Editing a nanobody against a putative zinc ribbon protein

The target was a putative zinc ribbon domain-containing protein from Eubacteriales.

Target sequence: MKICIACGMPMKKKEDYAMEDESKDYCIYCARPDGSMQSYEEKLMGMTEFIIRTQGLDKEAAENAAKGMMEKLPAWK

Starting nanobody, numbered sequentially along the chain: QVQLQESGGGSVQAGGSLTLSCAASGYTDDIFAVGWFRQAPGKENEGVAAIFGVVGVTTYADSVKGRFTISRDNAKDTVYLRMNSLKPEDTAIYYCASTTKFDPYDDKYEYWGQGTQVTVSS

A model of the two together, with the target as the first chain:
């Protein structure tokens, strides 16, 4: 089981990987439609929105949490 | 599938402390995030705290920052919520929840426990 370098999601099944390609090191939720990895700004927006919807934090708090996660992940160091 | 069981709820006086536990079983290797939520009588369910990813980044609602601490023991597949300086406003049923994925279109976690009551008297 690999960990997505961009968001930290565990990738256990082929369908978790970008383009269902187990040679990728990022997950389907961090891929663009063409299979390339999202930019920092794209991923930050997506993570921020996830935190807002699932935890109910305000935007500034959610964005700070998303930045905190991203700065510790391999894709963004 | 994942099963979650909360424990540690109870009654305390204002200013007191409690620690809640969320024990996970089943396919726990897949867990990406665990969150604590609460629902007080007549109010909507609200997020309290969460811990994300292998790195273990934590988040807190403003109402509990500085008083509550979420932590994780991966060896026991258990997440804790240490609650200090409790207030009557913290009275609620507390739920733990988990999710296996970071889907930007999800609006709630995938798996939920049954809840544990916390009551704080003045």
């Amino acid at each position: 089981m690999k960990i997505c370098i961009a968001c930290g999601m565990p990738m256990k099944k082929k369908e978790d990987y970008a383009m269902e390609d187990e040679s990728k090191d990022y997950c389907i939720y961090c891929a663009r439609p063409d299979g390339s990895m999202q930019s920092y700004e794209e991923k930050l927006m997506g993570m921020t929105e996830f935190i807002i919807r699932t935890q109910g934090l305000d935007k500034e708090a959610a964005e700070n949490a998303a930045k905190g996660m991203m700065e510790k992940l391999p894709a963004w160091k | 599938q994942v099963q979650l069981q909360e424990s540690g709820g109870g009654s305390v006086q204002a200013g007191g402390s409690l620690t809640l536990s969320c024990a996970a079983s089943g396919y726990t290797d897949d867990i990406f995030a665990v969150g604590w939520f609460r629902q007080a009588p007549g109010k909507e369910n609200e997020g309290v705290a969460a811990i994300f990813g292998v790195v273990g980044v934590t988040t807190y609602a403003d109402s509990v920052k500085g008083r509550f601490t979420i932590s994780r023991d991966n060896a026991k597949d258990t997440v804790y919520l240490r609650m200090n300086s409790l207030k009557p406003e913290d009275t609620a049923i507390y739920y733990c929840a988990s999710t296996t994925k970071f889907d930007p279109y999800d609006d709630k976690y995938e798996y939920w426990g049954q809840g544990t009551q916390v009551t704080v008297s003045s």

All structures and binding effects here were computed, not measured.

1. The first design combined D29L, F32V and Y109I. The binder's D29 had grazed the target's M1 and P10, F32 had rested on G8, M9 and P10, and Y109 on T54. The predicted grip loosened sharply. No reliable pose emerged, leaving the cause unclear.

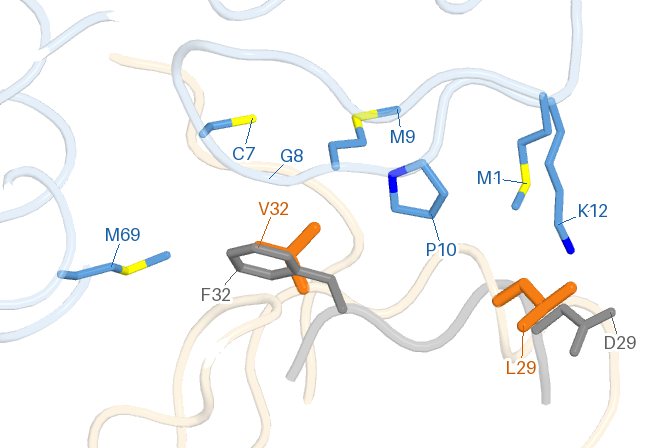
F32V and D29L near the target's G8, M9, P10 and K12, with old side chains gray, new ones orange and target residues blue. The close-ups each come from a single predicted structure, whose polar contacts are dashed; the text follows the consensus of the predictions, so the two can differ.

2. V57P and D107R replaced binder residues lying against the target's M69 and R53, respectively. The modelled grip was looser than before, with no dependable pose. Proline may have strained CDR2, or the new arginine may have repelled R53.

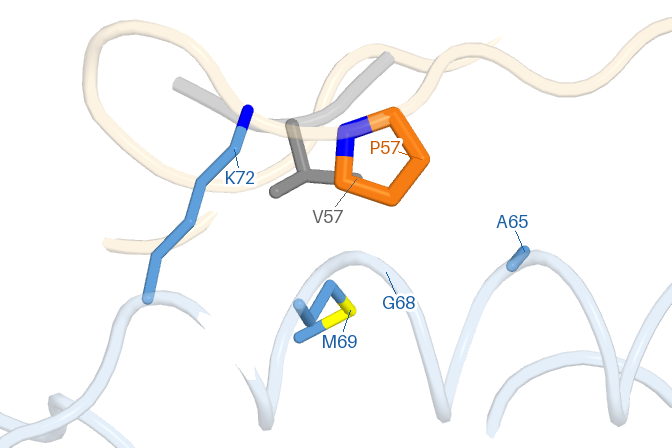
V57P near the target's A65, G68, M69 and K72.

3. Next came I31V, K101W and K108Q. The binder's K101 had leaned on the target's M9 and Y29, while I31 brushed P10 and K108 brushed T54. This design was predicted to bind much less strongly. Its placement was uncertain, though tryptophan may have been too bulky for the lysine's spot.

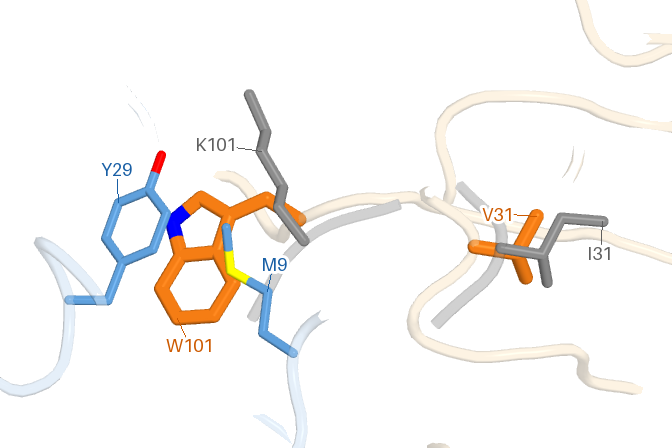
K101W and I31V, laid onto the earlier pose, with the target's M9 and Y29.

4. V54I, F102Y and P104G came together. The binder's V54 had skimmed the target's I3, F102 had nestled among C7, K43, G46, M47 and F50, and P104 had touched Y29 while hydrogen-bonding to R53 through its backbone. The swaps left a weaker predicted binder with no convincing pose. A hydroxyl might suit that largely nonpolar pocket poorly, and glycine could slacken CDR3.

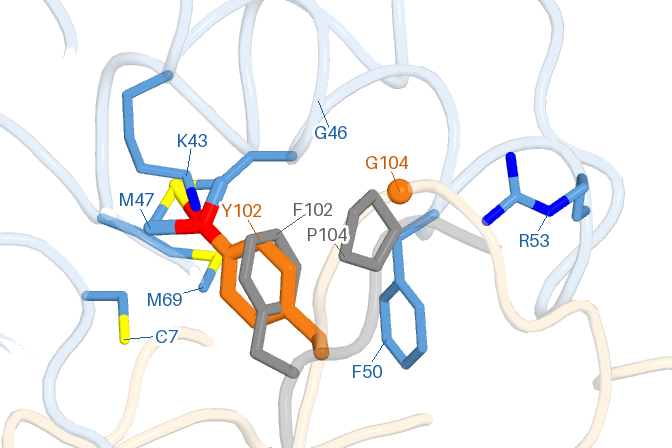
F102Y and P104G near the target's C7, M47, F50 and R53.

5. D29T, I31P and F32H all altered the binder's CDR1, where F32 covered the target's G8, M9 and P10 and the other two lightly touched the same area. They reduced predicted binding. With no trustworthy pose, contacts could not explain why.

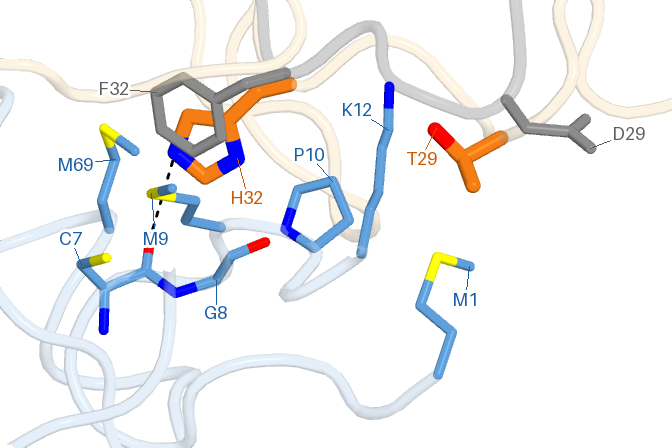
F32H and D29T near the target's G8, M9, P10 and K12.

6. Y105R replaced a binder tyrosine that only grazed the target's R53. Computed affinity was essentially unaltered. The arginine just brushed the target's Y29 and R53, suggesting a peripheral position.

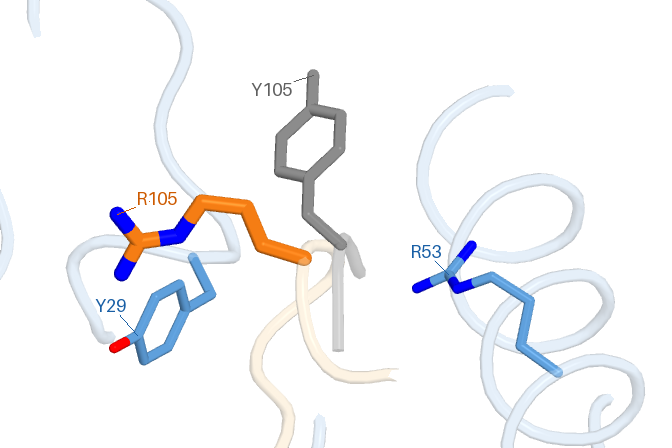
Y105R beside the target's Y29 and R53.

7. D107A trimmed a binder aspartate lying against the target's R53. The predicted grip tightened, making this the current lead. Alanine kept the R53 contact and added the target's F50, although the binder's D106 lost its backbone hydrogen bond to R53. Despite the nearby arginine, a small uncharged residue probably fitted better beside the aromatic ring.

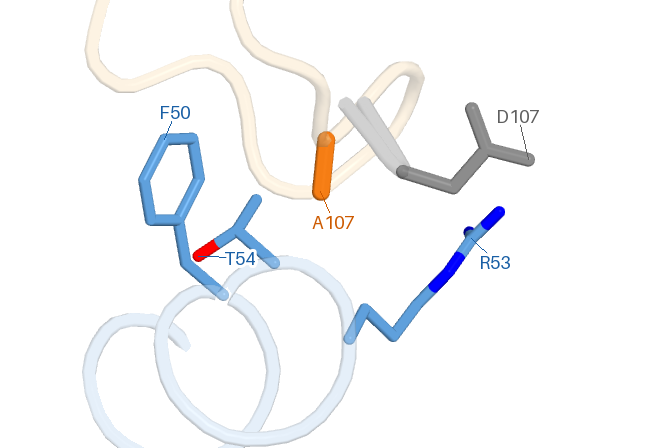
D107A with the target's F50, R53 and T54.

8. This design added D29S, F32M and D103M. The binder's D29 had barely reached the target's M1, F32 had lain over G8, M9 and P10, and D103 against Y29. The modelled grip was far looser than the current lead's. No credible pose remained to show which substitution mattered.

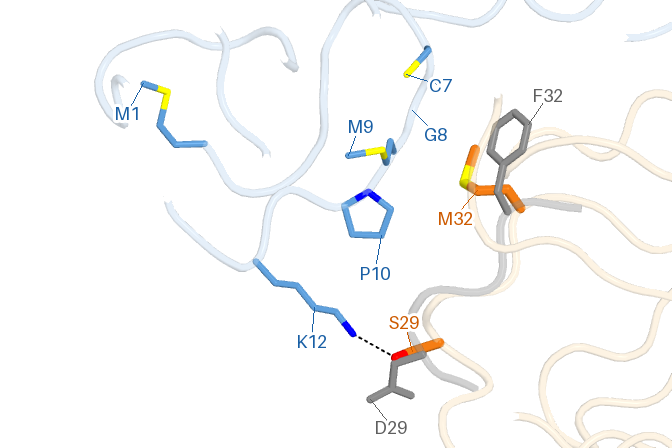
F32M and D29S near the target's M1, G8, M9 and P10.

9. K101R replaced a binder lysine that now only skimmed the target's M9, Y29 and F50. The design was expected to bind about as strongly, and was not kept. Arginine formed a salt bridge with the target's D16 and both packed against and hydrogen-bonded to Y29. The binder's F32 lost the target's P10, perhaps offsetting those gains.

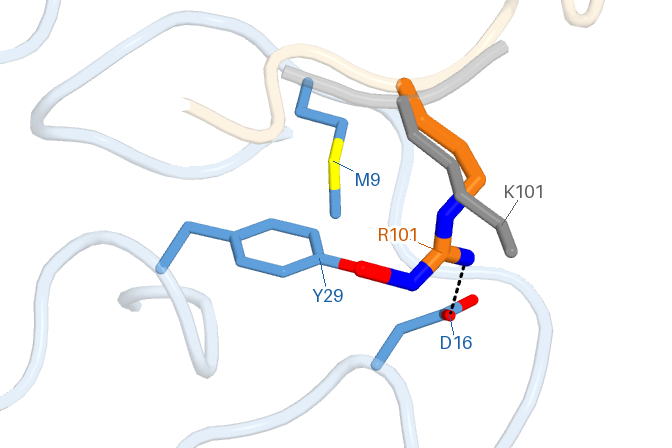
K101R with the target's M9, D16 and Y29.

10. G35K and V54I changed binder residues with no consistent target contact. They left a much weaker predicted binder that lacked a reliable pose. Contacts offered no explanation, but lysine in place of glycine may have disturbed the nanobody's own packing.

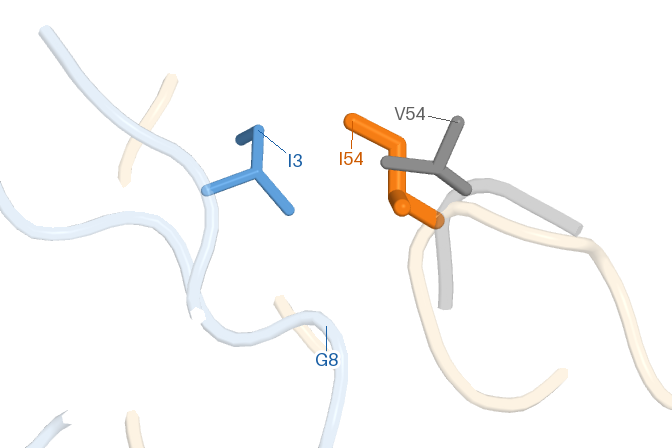
V54I near the target's I3 and G8.

11. G53I and Y105E, at binder positions without steady contacts, joined K101R, where lysine skimmed the target's M9, Y29 and F50. Together they greatly boosted predicted binding, and all three entered the current lead. R101 packed against and hydrogen-bonded to the target's Y29, E105 grazed R53, and I53 made no lasting contact. The binder's V55 gained the target's M69 and L73, and V57 gained K72. Since K101R alone had been neutral, I53 may have helped by reshaping CDR2, or E105 by complementing R53's charge, but neither was tested alone.

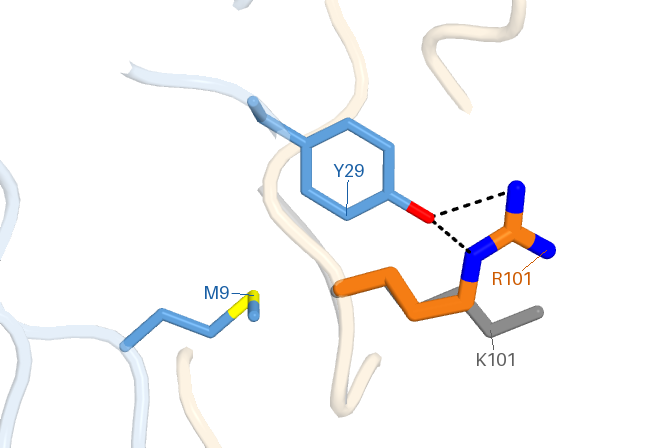
K101R beside the target's M9 and Y29.

12. D29E, F32Q and F102N followed. The binder's D29 had brushed the target's M1 and P10, F32 had covered G8, M9 and P10, and F102 had filled the pocket around C7, M9, M47 and F50. Computed affinity fell steeply, with no dependable pose. Putting polar asparagine in that greasy pocket was one plausible cause.

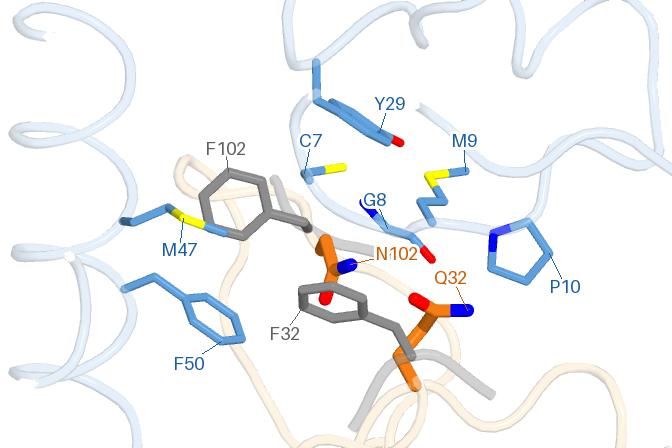
F102N and F32Q near the target's M9, P10, M47 and F50.

13. A107G removed the binder methyl group resting on the target's F50 and R53. The predicted grip neither tightened nor loosened appreciably, so alanine stayed. Glycine gave up that packing, but its backbone and that of the binder's D103 hydrogen-bonded to R53. Either small, uncharged residue seemed acceptable here.

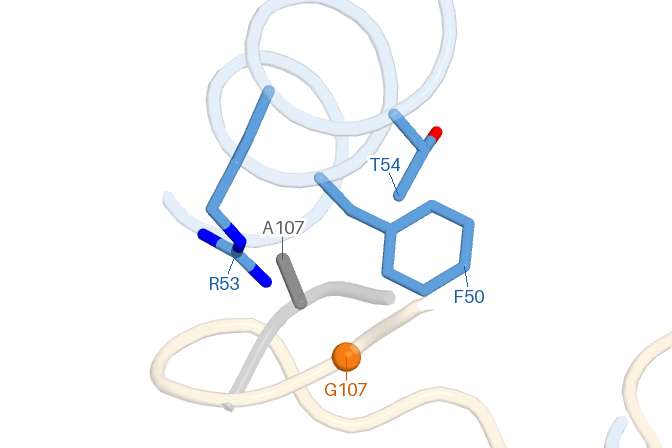
A107G with the target's F50, R53 and T54.

14. D29Q and Y109K replaced binder residues that grazed the target's M1 and P10 and rested on T54, respectively. The modelled grip was much looser than before. Q29 just reached the target's P10 and K12, K109 held no steady contact, and the binder's D30 and F32 lost contacts with K12, G8 and P10. Losing the tyrosine's support, or negative charge near K12, could have been responsible.

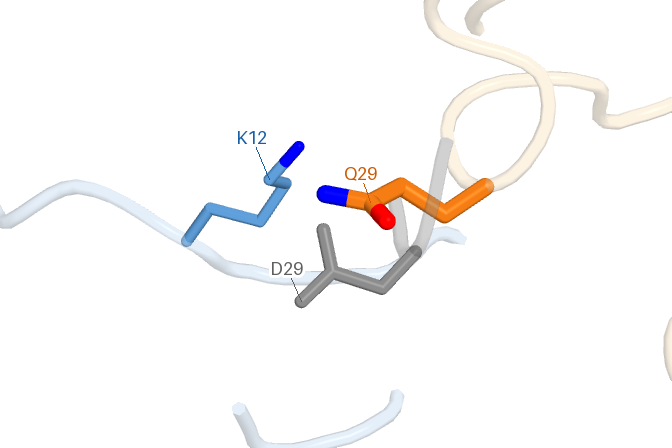
D29Q near the target's K12.

15. P104R replaced a binder proline that touched the target's Y29 and G46 and made a backbone hydrogen bond to R53. This design was predicted to bind far less strongly. Arginine kept that bond and added one to Y29, but G46 was no longer contacted, and the binder's F102 and A107 lost packing against the target's K43 and R53. A long, positive side chain probably fitted poorly so near R53.

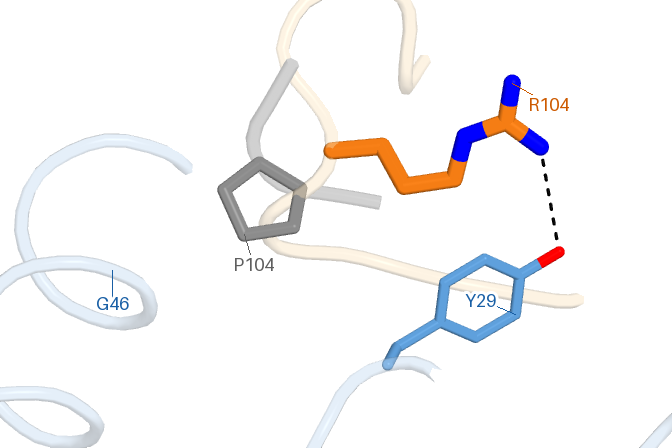
P104R with the target's Y29 and G46.

16. F32A shortened the binder side chain over the target's G8, M9 and P10, while P104V replaced the proline contacting Y29, G46 and R53. The pair gave a stronger predicted binder and became the current lead. A32 only brushed P10. V104 packed against the target's G46 and E49 and kept the backbone bond to R53, while the binder's R101 gained M9 and T59 hydrogen-bonded to Q55. Compact valine may have suited the helix surface, though credit could not be divided. The F32 ring was evidently dispensable in this setting.

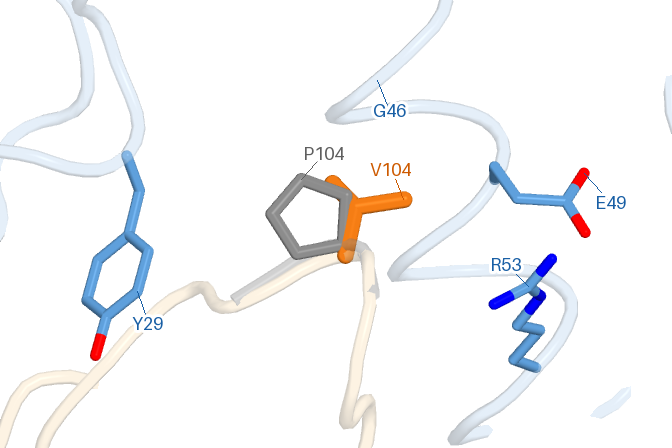
P104V with the target's Y29, G46, E49 and R53.

17. A50L and F102I changed a binder alanine grazing the target's Q55 and the phenylalanine seated among C7, M9, M47 and F50. They sharply reduced predicted binding. L50 pressed against Q55, but the binder's T59 lost its hydrogen bond there, and I102 kept only M47 and F50. Leucine may have crowded Q55, or isoleucine may have underfilled the pocket.

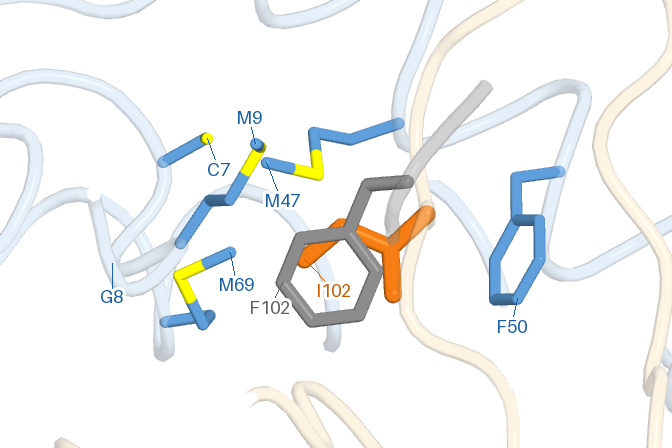
F102I near the target's C7, M9, M47 and F50.

18. V55L and Y109D replaced a binder valine against the target's M69, K72 and L73 and the tyrosine on T54. Computed affinity dropped a long way. Leucine kept those contacts and added a backbone hydrogen bond to K72, but D109 had no steady partner. The pose shifted, costing contacts with the target's I3, K12 and Q55. The missing tyrosine or the larger leucine could have moved it.

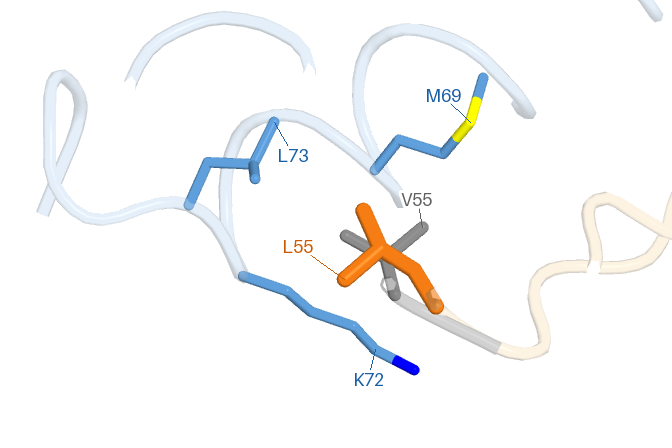
V55L with the target's M69, K72 and L73.

19. D29S and F102E replaced the binder's D29, now salt-bridged to the target's K12, and F102, in the pocket of C7, M9, M47 and F50. The predicted grip loosened drastically, leaving no reliable pose. Both losing the salt bridge and placing a charge among nonpolar residues were plausible costs.

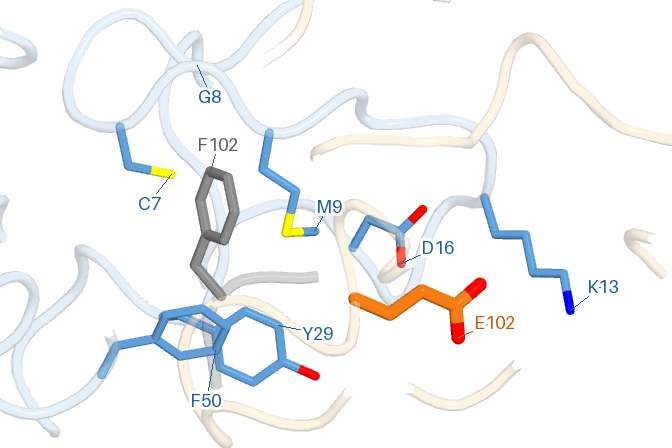
F102E, laid onto the earlier pose, near the target's C7, M9 and F50.

The best overall was design 16, carrying F32A, G53I, K101R, P104V, Y105E and D107A. It was predicted to bind far better than the starting nanobody, with a confidently modelled interface.

Final sequence: QVQLQESGGGSVQAGGSLTLSCAASGYTDDIAAVGWFRQAPGKENEGVAAIFIVVGVTTYADSVKGRFTISRDNAKDTVYLRMNSLKPEDTAIYYCASTTRFDVEDAKYEYWGQGTQVTVSS

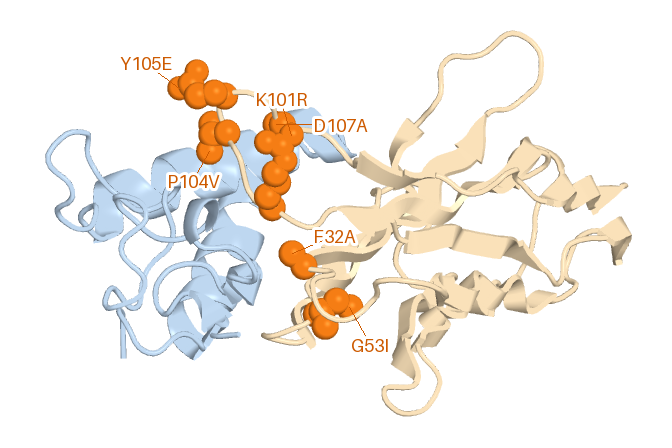
The final complex, with the target pale blue, the binder pale orange and side chains that differ from the start as orange spheres.

For this target, the predictions favored an interface centred on CDR3. The binder's F102 filled the target's C7, M9, M47 and F50 pocket, with R101 against Y29. Position 104 did best with compact valine or proline and poorly with arginine, while 107 preferred alanine or glycine to aspartate. In CDR2, the nonpolar F52, V55 and V57 covered the target's M69 and its neighbours, and T59 hydrogen-bonded to Q55. At the edges, the binder's D29 and D30 met the target's K12, and Y109 rested on T54.

The predictions also favored keeping I53, E105 and A32, though each arrived with other substitutions. Every design that replaced D29, F102 or Y109 fared worse, so those are best left alone, with the caveat that none was changed by itself. Above all, the models argued against polar or charged groups in the F102 pocket and long positive side chains at 104.